# Side-chain replacements in a minibinder against oligoribonuclease

A binder at this site on *Cutibacterium acnes* oligoribonuclease faces a chemically mixed surface of helices and loops. Hydrophobic side chains lie among charged groups and exposed backbone, so covering the former risks stripping water from the latter without supplying new partners.

Target sequence: MLVWIDCEMTGLDLAHDGLIEVAALVTDGQLNVQGEGVDVIIKPEPQWLDHMNDFVRNMHTTSGLLAELDKGLTMAQAQDQVLDYIRTYVPQAGKAPLAGNTIGTDRSFLAKDMPKLESYVHYRNVDVSSIKELARRWYPRAFGHSPEKQGNHRALADIQESIEELMYWREVLMVPSPGPETTRCDEIAAKYQGFLTGAGRD

Starting binder sequence: MSEEEIKEFLDEQMLASLAAIEAAFDAIKADVDEAFEVLIENAGDGDDKSRLESHKQLVHMELDKIQEAIERRLIRLFDALEKAVEEMFGGQ

Folding the sequences together gives this model.
């Protein structure tokens, strides 16, 4: 199982900003979505709104999120609702990796504002942006033809787009399951064992 | 030049253009960093400095999005040129 999360914040300053929207979707390892997901809006602390710069304020105005904040949940209520959804499909803590797009930023804010949620997922990430960076460098044609994203700045829709992006990368960049035979894997492994360390090379 | 040689040339030009875009955006980010350095040095307190550092990060993220959009369009333009070359040789 993978736990997909996307967060919207009042900005990127961990000390002065915080979470205002959190969405989650669970998938299996083949990217089949489990349930309908969850999308919660969090009423910001007043000082987060005062700290928010005009760039971020315009983004959340355009997405419609800013207008919804006054009816948001408390941070604790929002965390519990997200965890209730995740636990339905991932009953054991520490088992499912955290997935998303540039997910390290989201994880930092989860660690600060929703530590129960952050500690519930596995410490490893599945970051779709890492695959995109390799595609830009190694496969520019595949990168240039990847599906266009709307960039909604609404967390659940952005998760769905990230899953679609990973489906595209899997099909265009990765060998079909179940992958190469053991002999082929062994040949490739032998080629790279010691390749940079120089052991036995020359 | 054969059709294949022209397409290889176009691929080489595409890769060179992508490298030029990378260098241009690196230079733009360096100029942005210099501007923020001045603003941060003249900030009144640590909270203002922290806001400016966060704002700089947001500008970098937007520049990355712009760069990716330009790269995607450039790749598609070179693909269209390759299609035109294919039609030119296949239309004979």
């Amino acid at each position: 199982m993978l736990v997909w999360i996307d967060c919207e914040m009042t900005g990127l300053d961990l000390a002065h900003d915080g979470l205002i929207e959190v969405a989650a979707l669970v998938t299996d390892g083949q990217l089949n979505v489990q349930g309908e997901g969850v999308d919660v809006i969090i009423k910001p602390e007043p000082q987060w709104l005062d700290h928010m710069n005009d760039f971020v304020r315009n983004m959340h105005t355009t997405s419609g999120l800013l207008a919804e904040l006054d009816k948001g949940l408390t941070m604790a209520q929002a965390q519990d609702q997200v965890l209730d959804y995740i636990r339905t499909y991932v009953p054991q803590a520490g088992k499912a990796p955290l997935a998303g797009n540039t997910i390290g930023t989201d994880r930092s804010f989860l660690a600060k504002d929703m530590p129960k949620l952050e500690s519930y997922v596995h410490y490893r990430n599945v970051d779709v942006s890492s695959i995109k960076e390799l595609a830009r460098r190694w496969y520019p044609r595949a990168f240039g033809h990847s599906p266009e994203k709307q960039g909604n700045h609404r967390a659940l829709a952005d998760i769905q787009e990230s899953i679609e992006e990973l489906m595209y990368w899997r099909e265009v960049l990765m060998v079909p399951s179940p992958g190469p035979e053991t002999t082929r894997c062994d040949e490739i492994a032998a080629k790279y064992q010691g390749f940079l360390t120089g052991a036995g090379r020359d | 030049m054969s059709e294949e040689e022209i397409k290889e040339f176009l691929d080489e030009q595409m890769l060179a253009s992508l490298a030029a875009i990378e260098a241009a955006f690196d230079a733009i980010k360096a100029d942005v960093d210099e501007a923020f350095e001045v603003l941060i040095e003249n900030a009144g307190d640590g909270d203002d400095k922290s806001r400016l550092e966060s704002h700089k990060q947001l500008v970098h993220m937007e520049l990355d999005k712009i760069q990716e959009a330009i790269e995607r369009r450039l790749i598609r333009l070179f693909d269209a040129l390759e299609k035109a070359v294919e039609e030119m040789f296949g239309g004979q």

The binder has 92 residues and makes most of its contacts through the second of its two helices. Every structure here is modeled, and every verdict on binding is predicted from a computed interface score rather than measured. Each design alters the best binder so far, called the baseline.

## Asp31Glu/Asp79Ser

Asp31Glu/Asp79Ser comes out slightly ahead in the prediction and becomes the baseline. Ser79 gives up the aspartate's salt bridge to target Arg141 but still hydrogen-bonds to target His145, while position 31 lies away from the interface. New polar contacts may compensate: binder Arg51 bonds to target His51, and binder Arg76 to target Ser146 and Glu148.

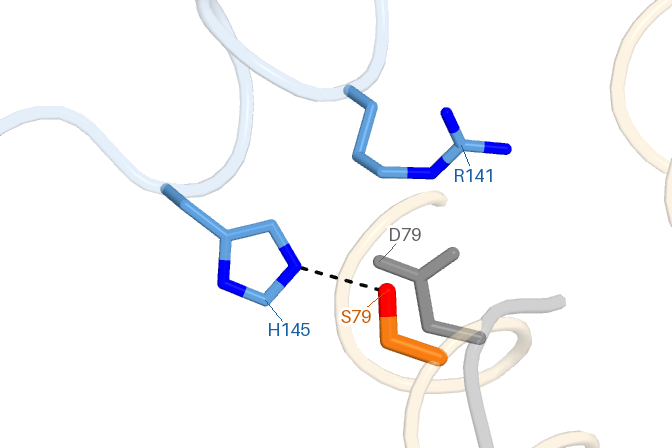
Asp79Ser, with the old side chain in gray, the new one in orange, and target Arg141 and His145 in blue. Throughout, dashed lines are the polar contacts of just the one model drawn; the text counts only contacts that most of the models share.

## Ser54Ala/Glu62Gln

Predicted affinity rises with Ser54Ala/Glu62Gln, and both replacements are carried forward. Ala54 loses a hydrogen bond to the backbone of target Asp13 but now rests against target Leu12 as well as Asp13. Gln62 lies against target Phe55, as the glutamate did. Either change could help by making a hydrophobic contact less polar.

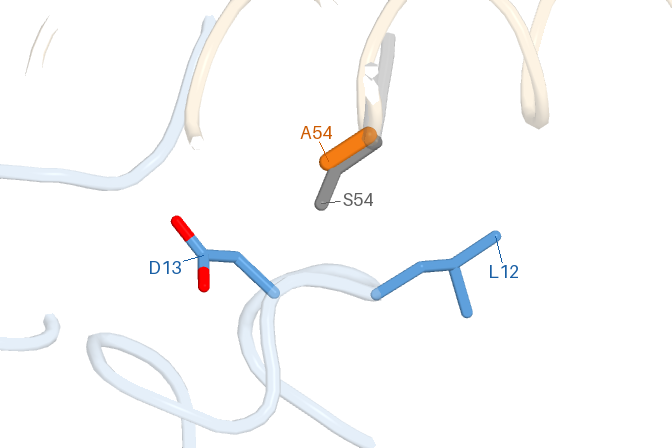
Ser54Ala beside target Leu12 and Asp13.

## Asp47Ala/Ile66Ala/Arg72Lys

Asp47Ala/Ile66Ala/Arg72Lys is predicted to weaken binding and is dropped. Ala47 forfeits the hydrogen bond to target His16. Lys72 still bonds to target Ser146, but lacks arginine's bonds to the target backbone and its salt bridge to Glu148. Ile66 makes no steady target contact, although shortening it could loosen the binder's own fold.

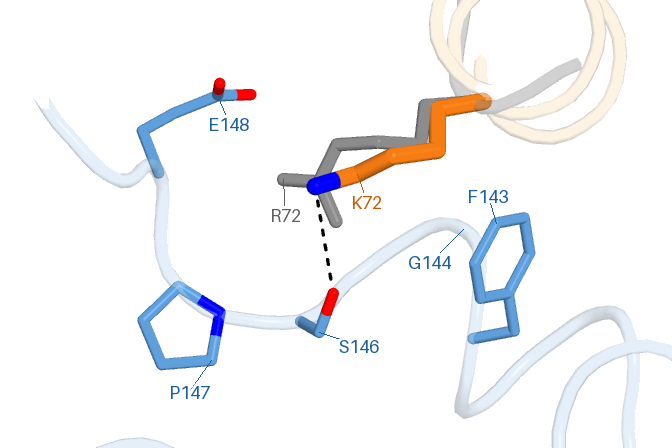
Arg72Lys near target Phe143, Ser146 and Glu148.

## His55Ser/Gln57Trp/Met61Leu

His55Ser/Gln57Trp/Met61Leu leaves predicted affinity about level, so the baseline stands. Trp57 keeps the contact with target Leu12 and extends to target Thr105, while binder positions 55 and 61 remain marginal. The loss of salt bridges to target Arg136 and Arg141 may offset the added surface.

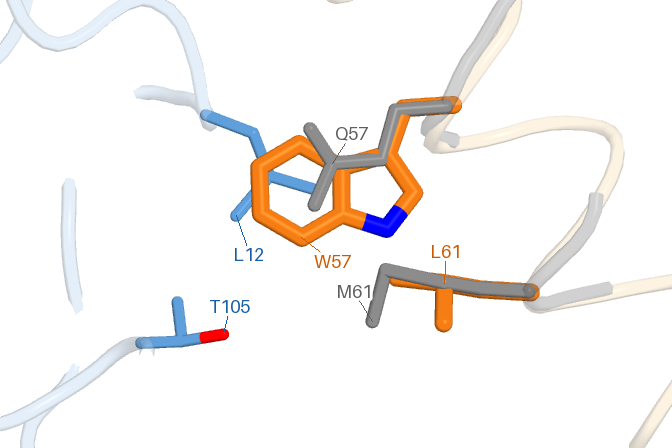
Gln57Trp/Met61Leu with target Leu12 and Thr105.

## Gln13Glu/Lys29Arg/Glu41Asp

The prediction hardly moves with Gln13Glu/Lys29Arg/Glu41Asp, which is not retained. All three positions lie on the binder's first helix, and none engages the target steadily before or after.

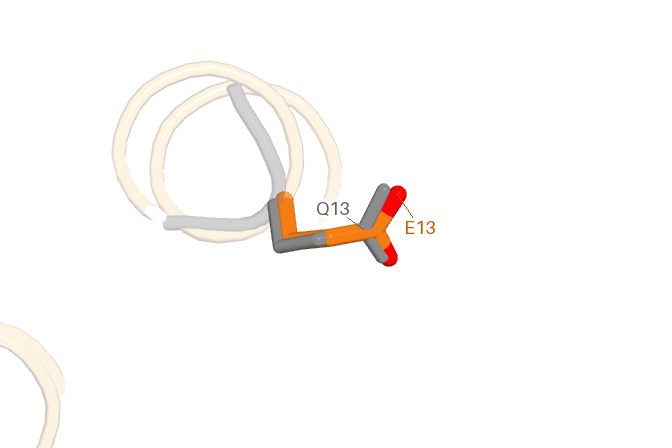
Gln13Glu, with no target residue close enough to draw.

## Phe9Trp/Ile40Lys/Ile75Val

Phe9Trp/Ile40Lys/Ile75Val is inferior by the score and is set aside. Only position 75 meets the target, where the shorter valine keeps contact with Pro140 and Gly144 but exchanges Phe143 for Arg141. A poorer hydrophobic fit is plausible, though the two first-helix replacements could also disturb the binder itself.

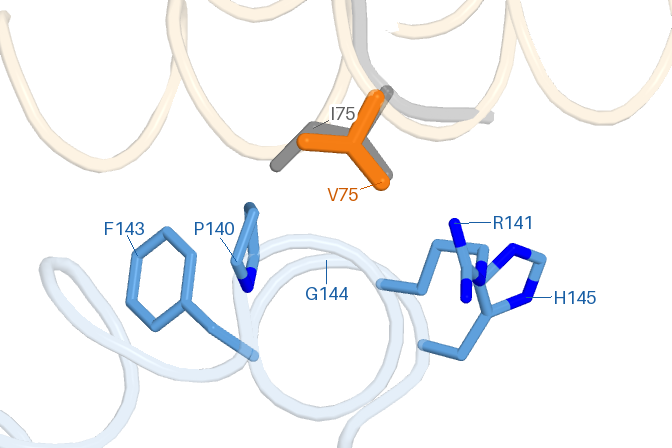
Ile75Val among target Pro140, Arg141, Phe143 and Gly144.

## Ala54Ser/Glu82Asp/Gly91Glu

With Ala54Ser/Glu82Asp/Gly91Glu, predicted affinity falls and the baseline holds. Ser54 recovers its hydrogen bond to the backbone of target Asp13, but that may not repay the cost of burying a hydroxyl. The shorter Asp82 loses the salt bridge to target Arg141, and Glu91, in the binder's tail, finds no steady partner.

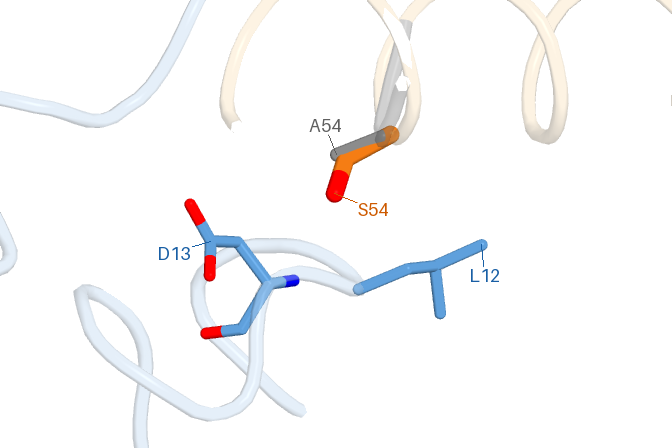
Ala54Ser next to target Leu12 and Asp13.

## Leu58Gly/Glu71Asp

Leu58Gly/Glu71Asp is expected to hurt binding and is discarded. Leu58 fits against target Leu12 and Val56, whereas glycine only grazes Leu12. Because Asp71 preserves the salt bridge to target Arg136, the likelier cause is glycine, which removes hydrophobic surface and tends to destabilize helices.

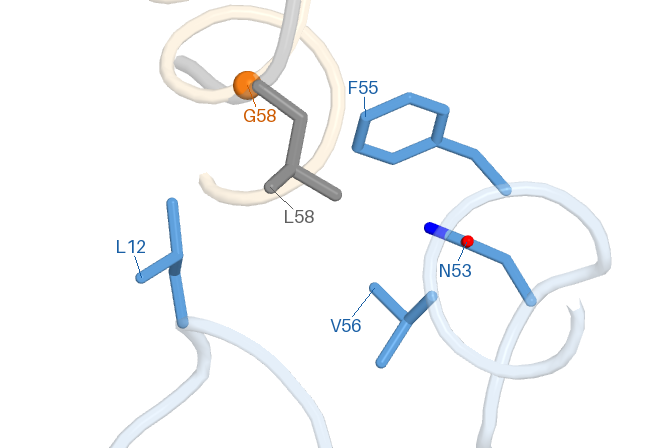
Leu58Gly facing target Leu12, Phe55 and Val56.

## Ser50Gly/Ala54Tyr/Arg76Tyr

Ser50Gly/Ala54Tyr/Arg76Tyr comes out far behind in the prediction and is rejected. Gly50 loses the hydrogen bond to target Asp13, and Tyr76 loses arginine's polar links to target Gly144, Ser146 and Glu148. Tyr54 adds contact with target Gly11 and a bond to the Leu12 backbone, yet binder Asp47 parts from target His16. The bulky ring may displace this end of the helix.

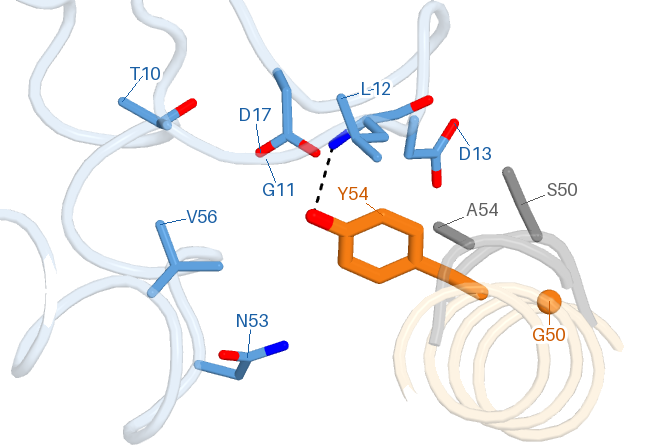
Ala54Tyr/Ser50Gly around target Gly11, Leu12 and Asp13.

## Lys65Tyr/Arg76Leu

Lys65Tyr/Arg76Leu roughly ties with the baseline by the score and is not adopted. Position 65 stays out of steady contact. Leu76 still leans on target His145, although the backbone hydrogen bonds and the salt bridge to target Glu148 disappear. Arginine's polar contacts at this position therefore seem dispensable.

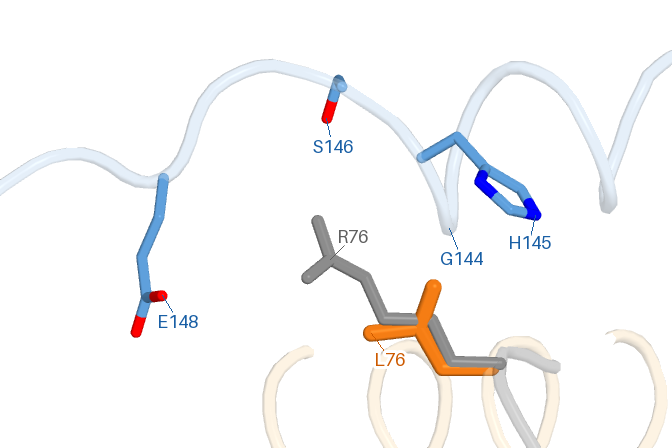
Arg76Leu alongside target Gly144, His145, Ser146 and Glu148.

## Asp11Glu/Ser50His/Arg76Trp

Binding is predicted to weaken with Asp11Glu/Ser50His/Arg76Trp, so the baseline remains. Glu11 loses the salt bridge to target Arg141, and His50 trades a hydrogen bond to target Asp13 for contact with target His16. Trp76, unlike leucine, scarcely meets target His145. Any of these changes could contribute.

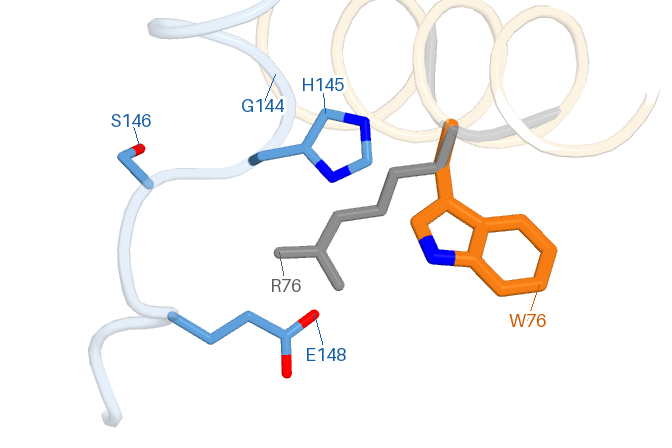
Arg76Trp near target His145 and Glu148.

## Gln62Tyr/Arg72Leu

Predicted affinity falls sharply for Gln62Tyr/Arg72Leu, which is dropped. In the baseline, Gln62 touches target Phe55, and Arg72 bonds to target Phe143, Ser146 and Glu148. A leucine side chain cannot form such bonds, but the new complex cannot be modeled reliably, so its contacts offer no explanation.

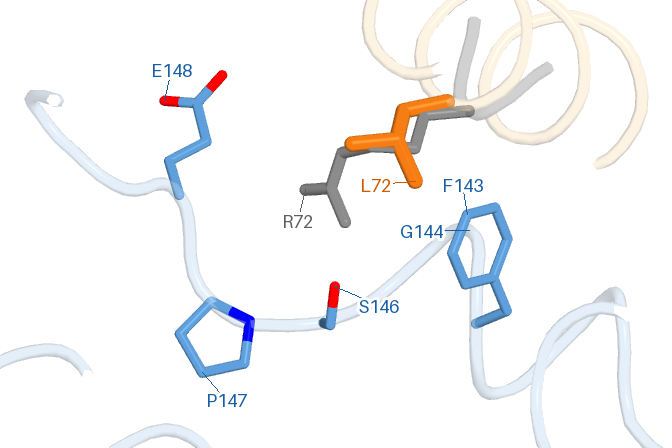
Arg72Leu with target Phe143, Ser146 and Glu148.

## Gln57Val/Arg76Thr/Glu82Asp

Gln57Val/Arg76Thr/Glu82Asp comes out behind in the prediction and is not kept. Val57 maintains contact with target Leu12, but Thr76 only brushes target Gly144 and His145, and Asp82 again falls short of target Arg141. Binder Arg72 also releases target Phe143, suggesting a looser fit across this region.

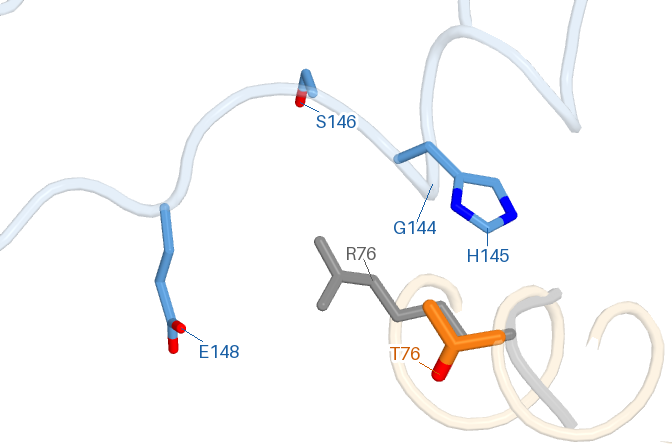
Arg76Thr opposite target Gly144 and His145.

## Arg51Asn/Arg72Tyr

By the score, Arg51Asn/Arg72Tyr is inferior, leaving the baseline in place. The shorter Asn51 retains little contact with target His51. Tyr72 covers target Phe143 and Gly144 and bonds to the Ser146 backbone, while binder Arg73 takes over pairing with target Glu148. Either lost arginine may account for the decline.

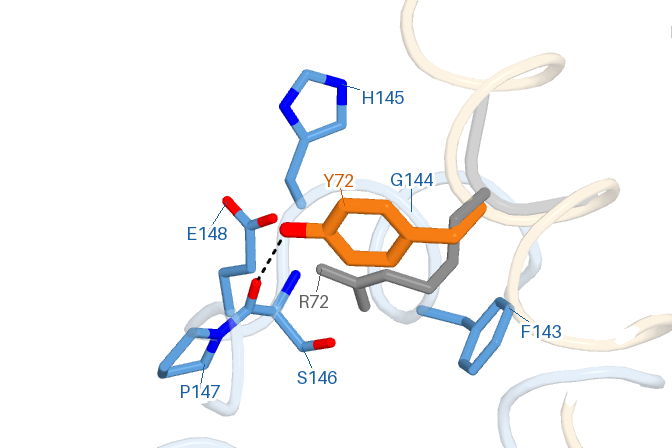
Arg72Tyr beside target Phe143, Gly144, Ser146 and Glu148.

## Ala54Met/Ser79Asn

Ala54Met/Ser79Asn is expected to hurt binding severely and is discarded. No dependable bound arrangement emerges, so the cause is uncertain. Methionine may crowd the space that Ala54 occupies against target Leu12 and Asp13, or Asn79 may upset the hydrogen bond to target His145.

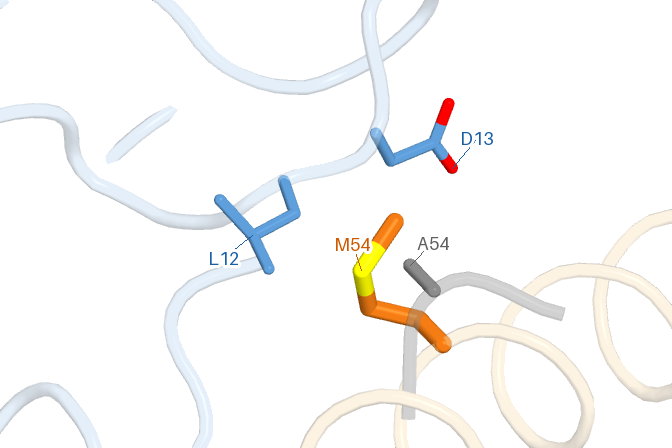
Ala54Met with target Leu12 and Asp13.

## Asp11Tyr/Gln13Glu/His55Asp

Asp11Tyr/Gln13Glu/His55Asp is predicted to strengthen binding slightly and becomes the baseline. Tyr11 exchanges a salt bridge with target Arg141 for contact with target Pro140, a suitable partner for an aromatic ring. Asp55 hydrogen-bonds to target Asn53, which histidine hardly reached, and Glu13 remains outside the interface. Either new contact may help, even as binder Arg72 loses its hold on target Phe143.

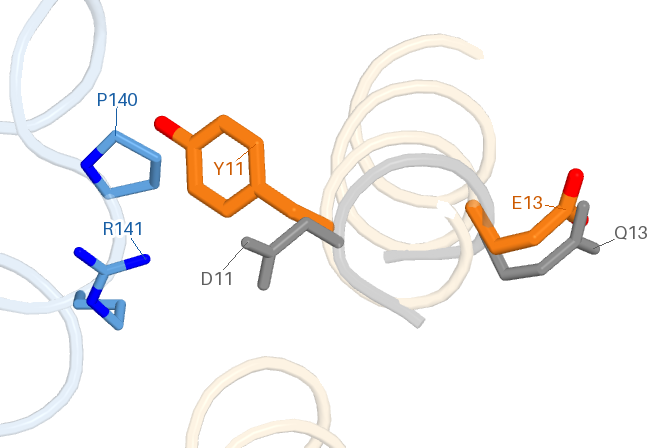
Asp11Tyr/Gln13Glu with target Pro140 and Arg141.

## Asp47Ala/Arg72Lys

Asp47Ala/Arg72Lys comes out about even in the prediction and is not carried forward. Ala47 loses the bond to target His16, while Lys72 preserves the links to target Ser146 and Glu148. The earlier decline with this pair may thus reflect the accompanying Ile66Ala, although the baselines also differ.

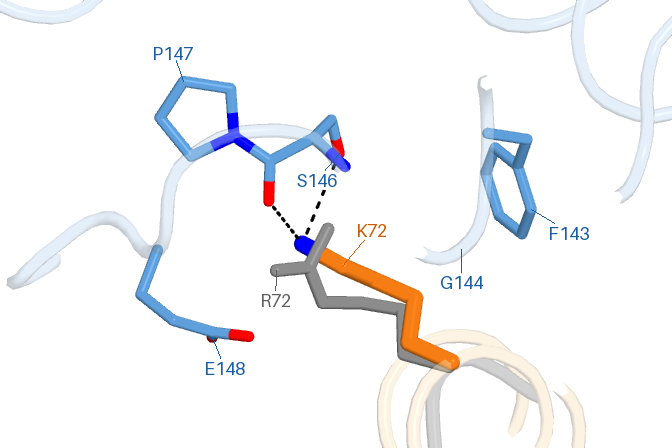
Arg72Lys among target Phe143, Gly144, Ser146 and Glu148.

## Val38Ile/Arg72Lys

Predicted affinity is essentially unchanged by Val38Ile/Arg72Lys, and the baseline stays. Position 38 has no steady target partner. Lys72 lacks the salt bridge to target Glu148 here, but it bonds to target Ser146 and settles against Phe143 and Gly144, which may compensate.

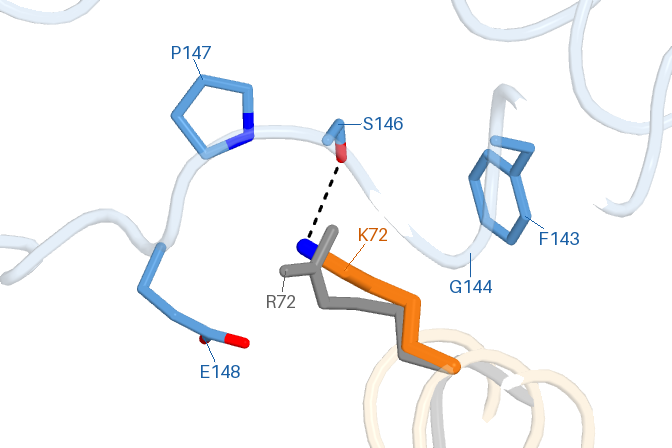
Arg72Lys facing target Phe143, Gly144 and Ser146.

## Arg72Lys/Glu82Thr

Arg72Lys/Glu82Thr is expected neither to help nor to hurt appreciably, and is not adopted. Lys72 reproduces arginine's links to target Ser146 and Glu148. Thr82 makes no steady contact, but Glu82 only skims target Arg141 in this baseline, so there is probably little to lose.

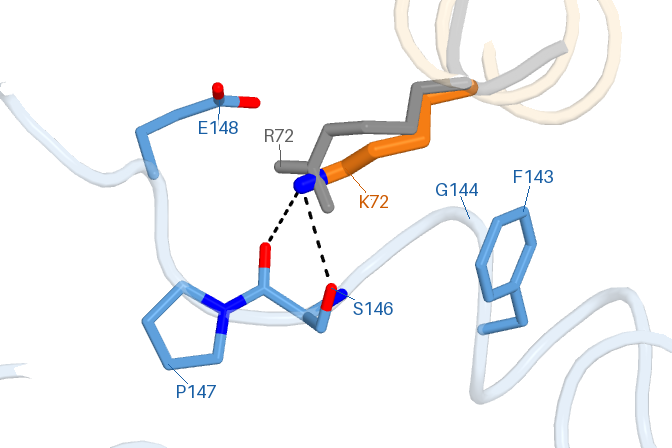
Arg72Lys near target Ser146 and Glu148.

## The resulting binder

The best design overall carries Asp11Tyr/Gln13Glu/Asp31Glu/Ser54Ala/His55Asp/Glu62Gln/Asp79Ser. It comes out far ahead of the starting binder in the prediction, and its interface is modeled with moderate confidence.

Final sequence: MSEEEIKEFLYEEMLASLAAIEAAFDAIKAEVDEAFEVLIENAGDGDDKSRLEADKQLVHMQLDKIQEAIERRLIRLFSALEKAVEEMFGGQ

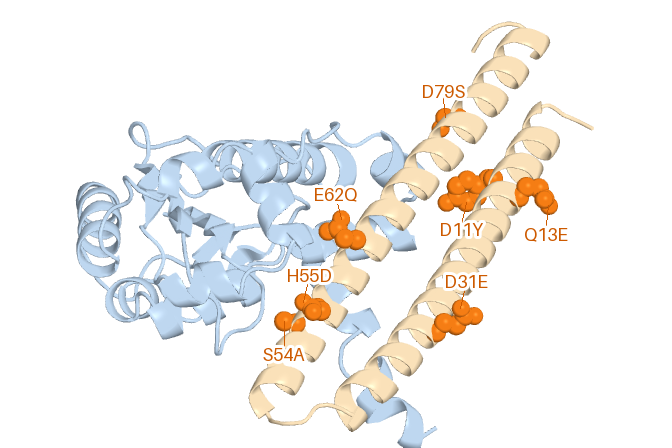
The final complex, with the target in pale blue, the binder in pale orange, and side chains that differ from the start as orange spheres.

## What the predictions favor

Because the replacements come in groups, preferences at single positions are inferences. Around target Leu12, the predictions favor a small nonpolar residue at binder position 54 and a larger hydrophobic one at 58, with neutral Gln62 against target Phe55. Polar binder residues border this patch: Ser50 bonds to target Asp13, Arg51 to target His51, and Asp55 to target Asn53.

Along the target stretch from Pro140 to Glu148, they favor a long, positively charged side chain at binder position 72, isoleucine at 75 and a small polar residue at 79. Position 76 accepts arginine or leucine, both of which lie against target His145. Binder Tyr11 and Met14 cover target Pro140, while the acidic binder residues Glu68 and Glu71 pair with target Lys132 and Arg136.

The changes to avoid, according to the predictions, are chiefly bulk at binder position 54 and an uncharged residue at 72, followed by glycine at 58, a shorter side chain at 75 and loss of the serine at 50.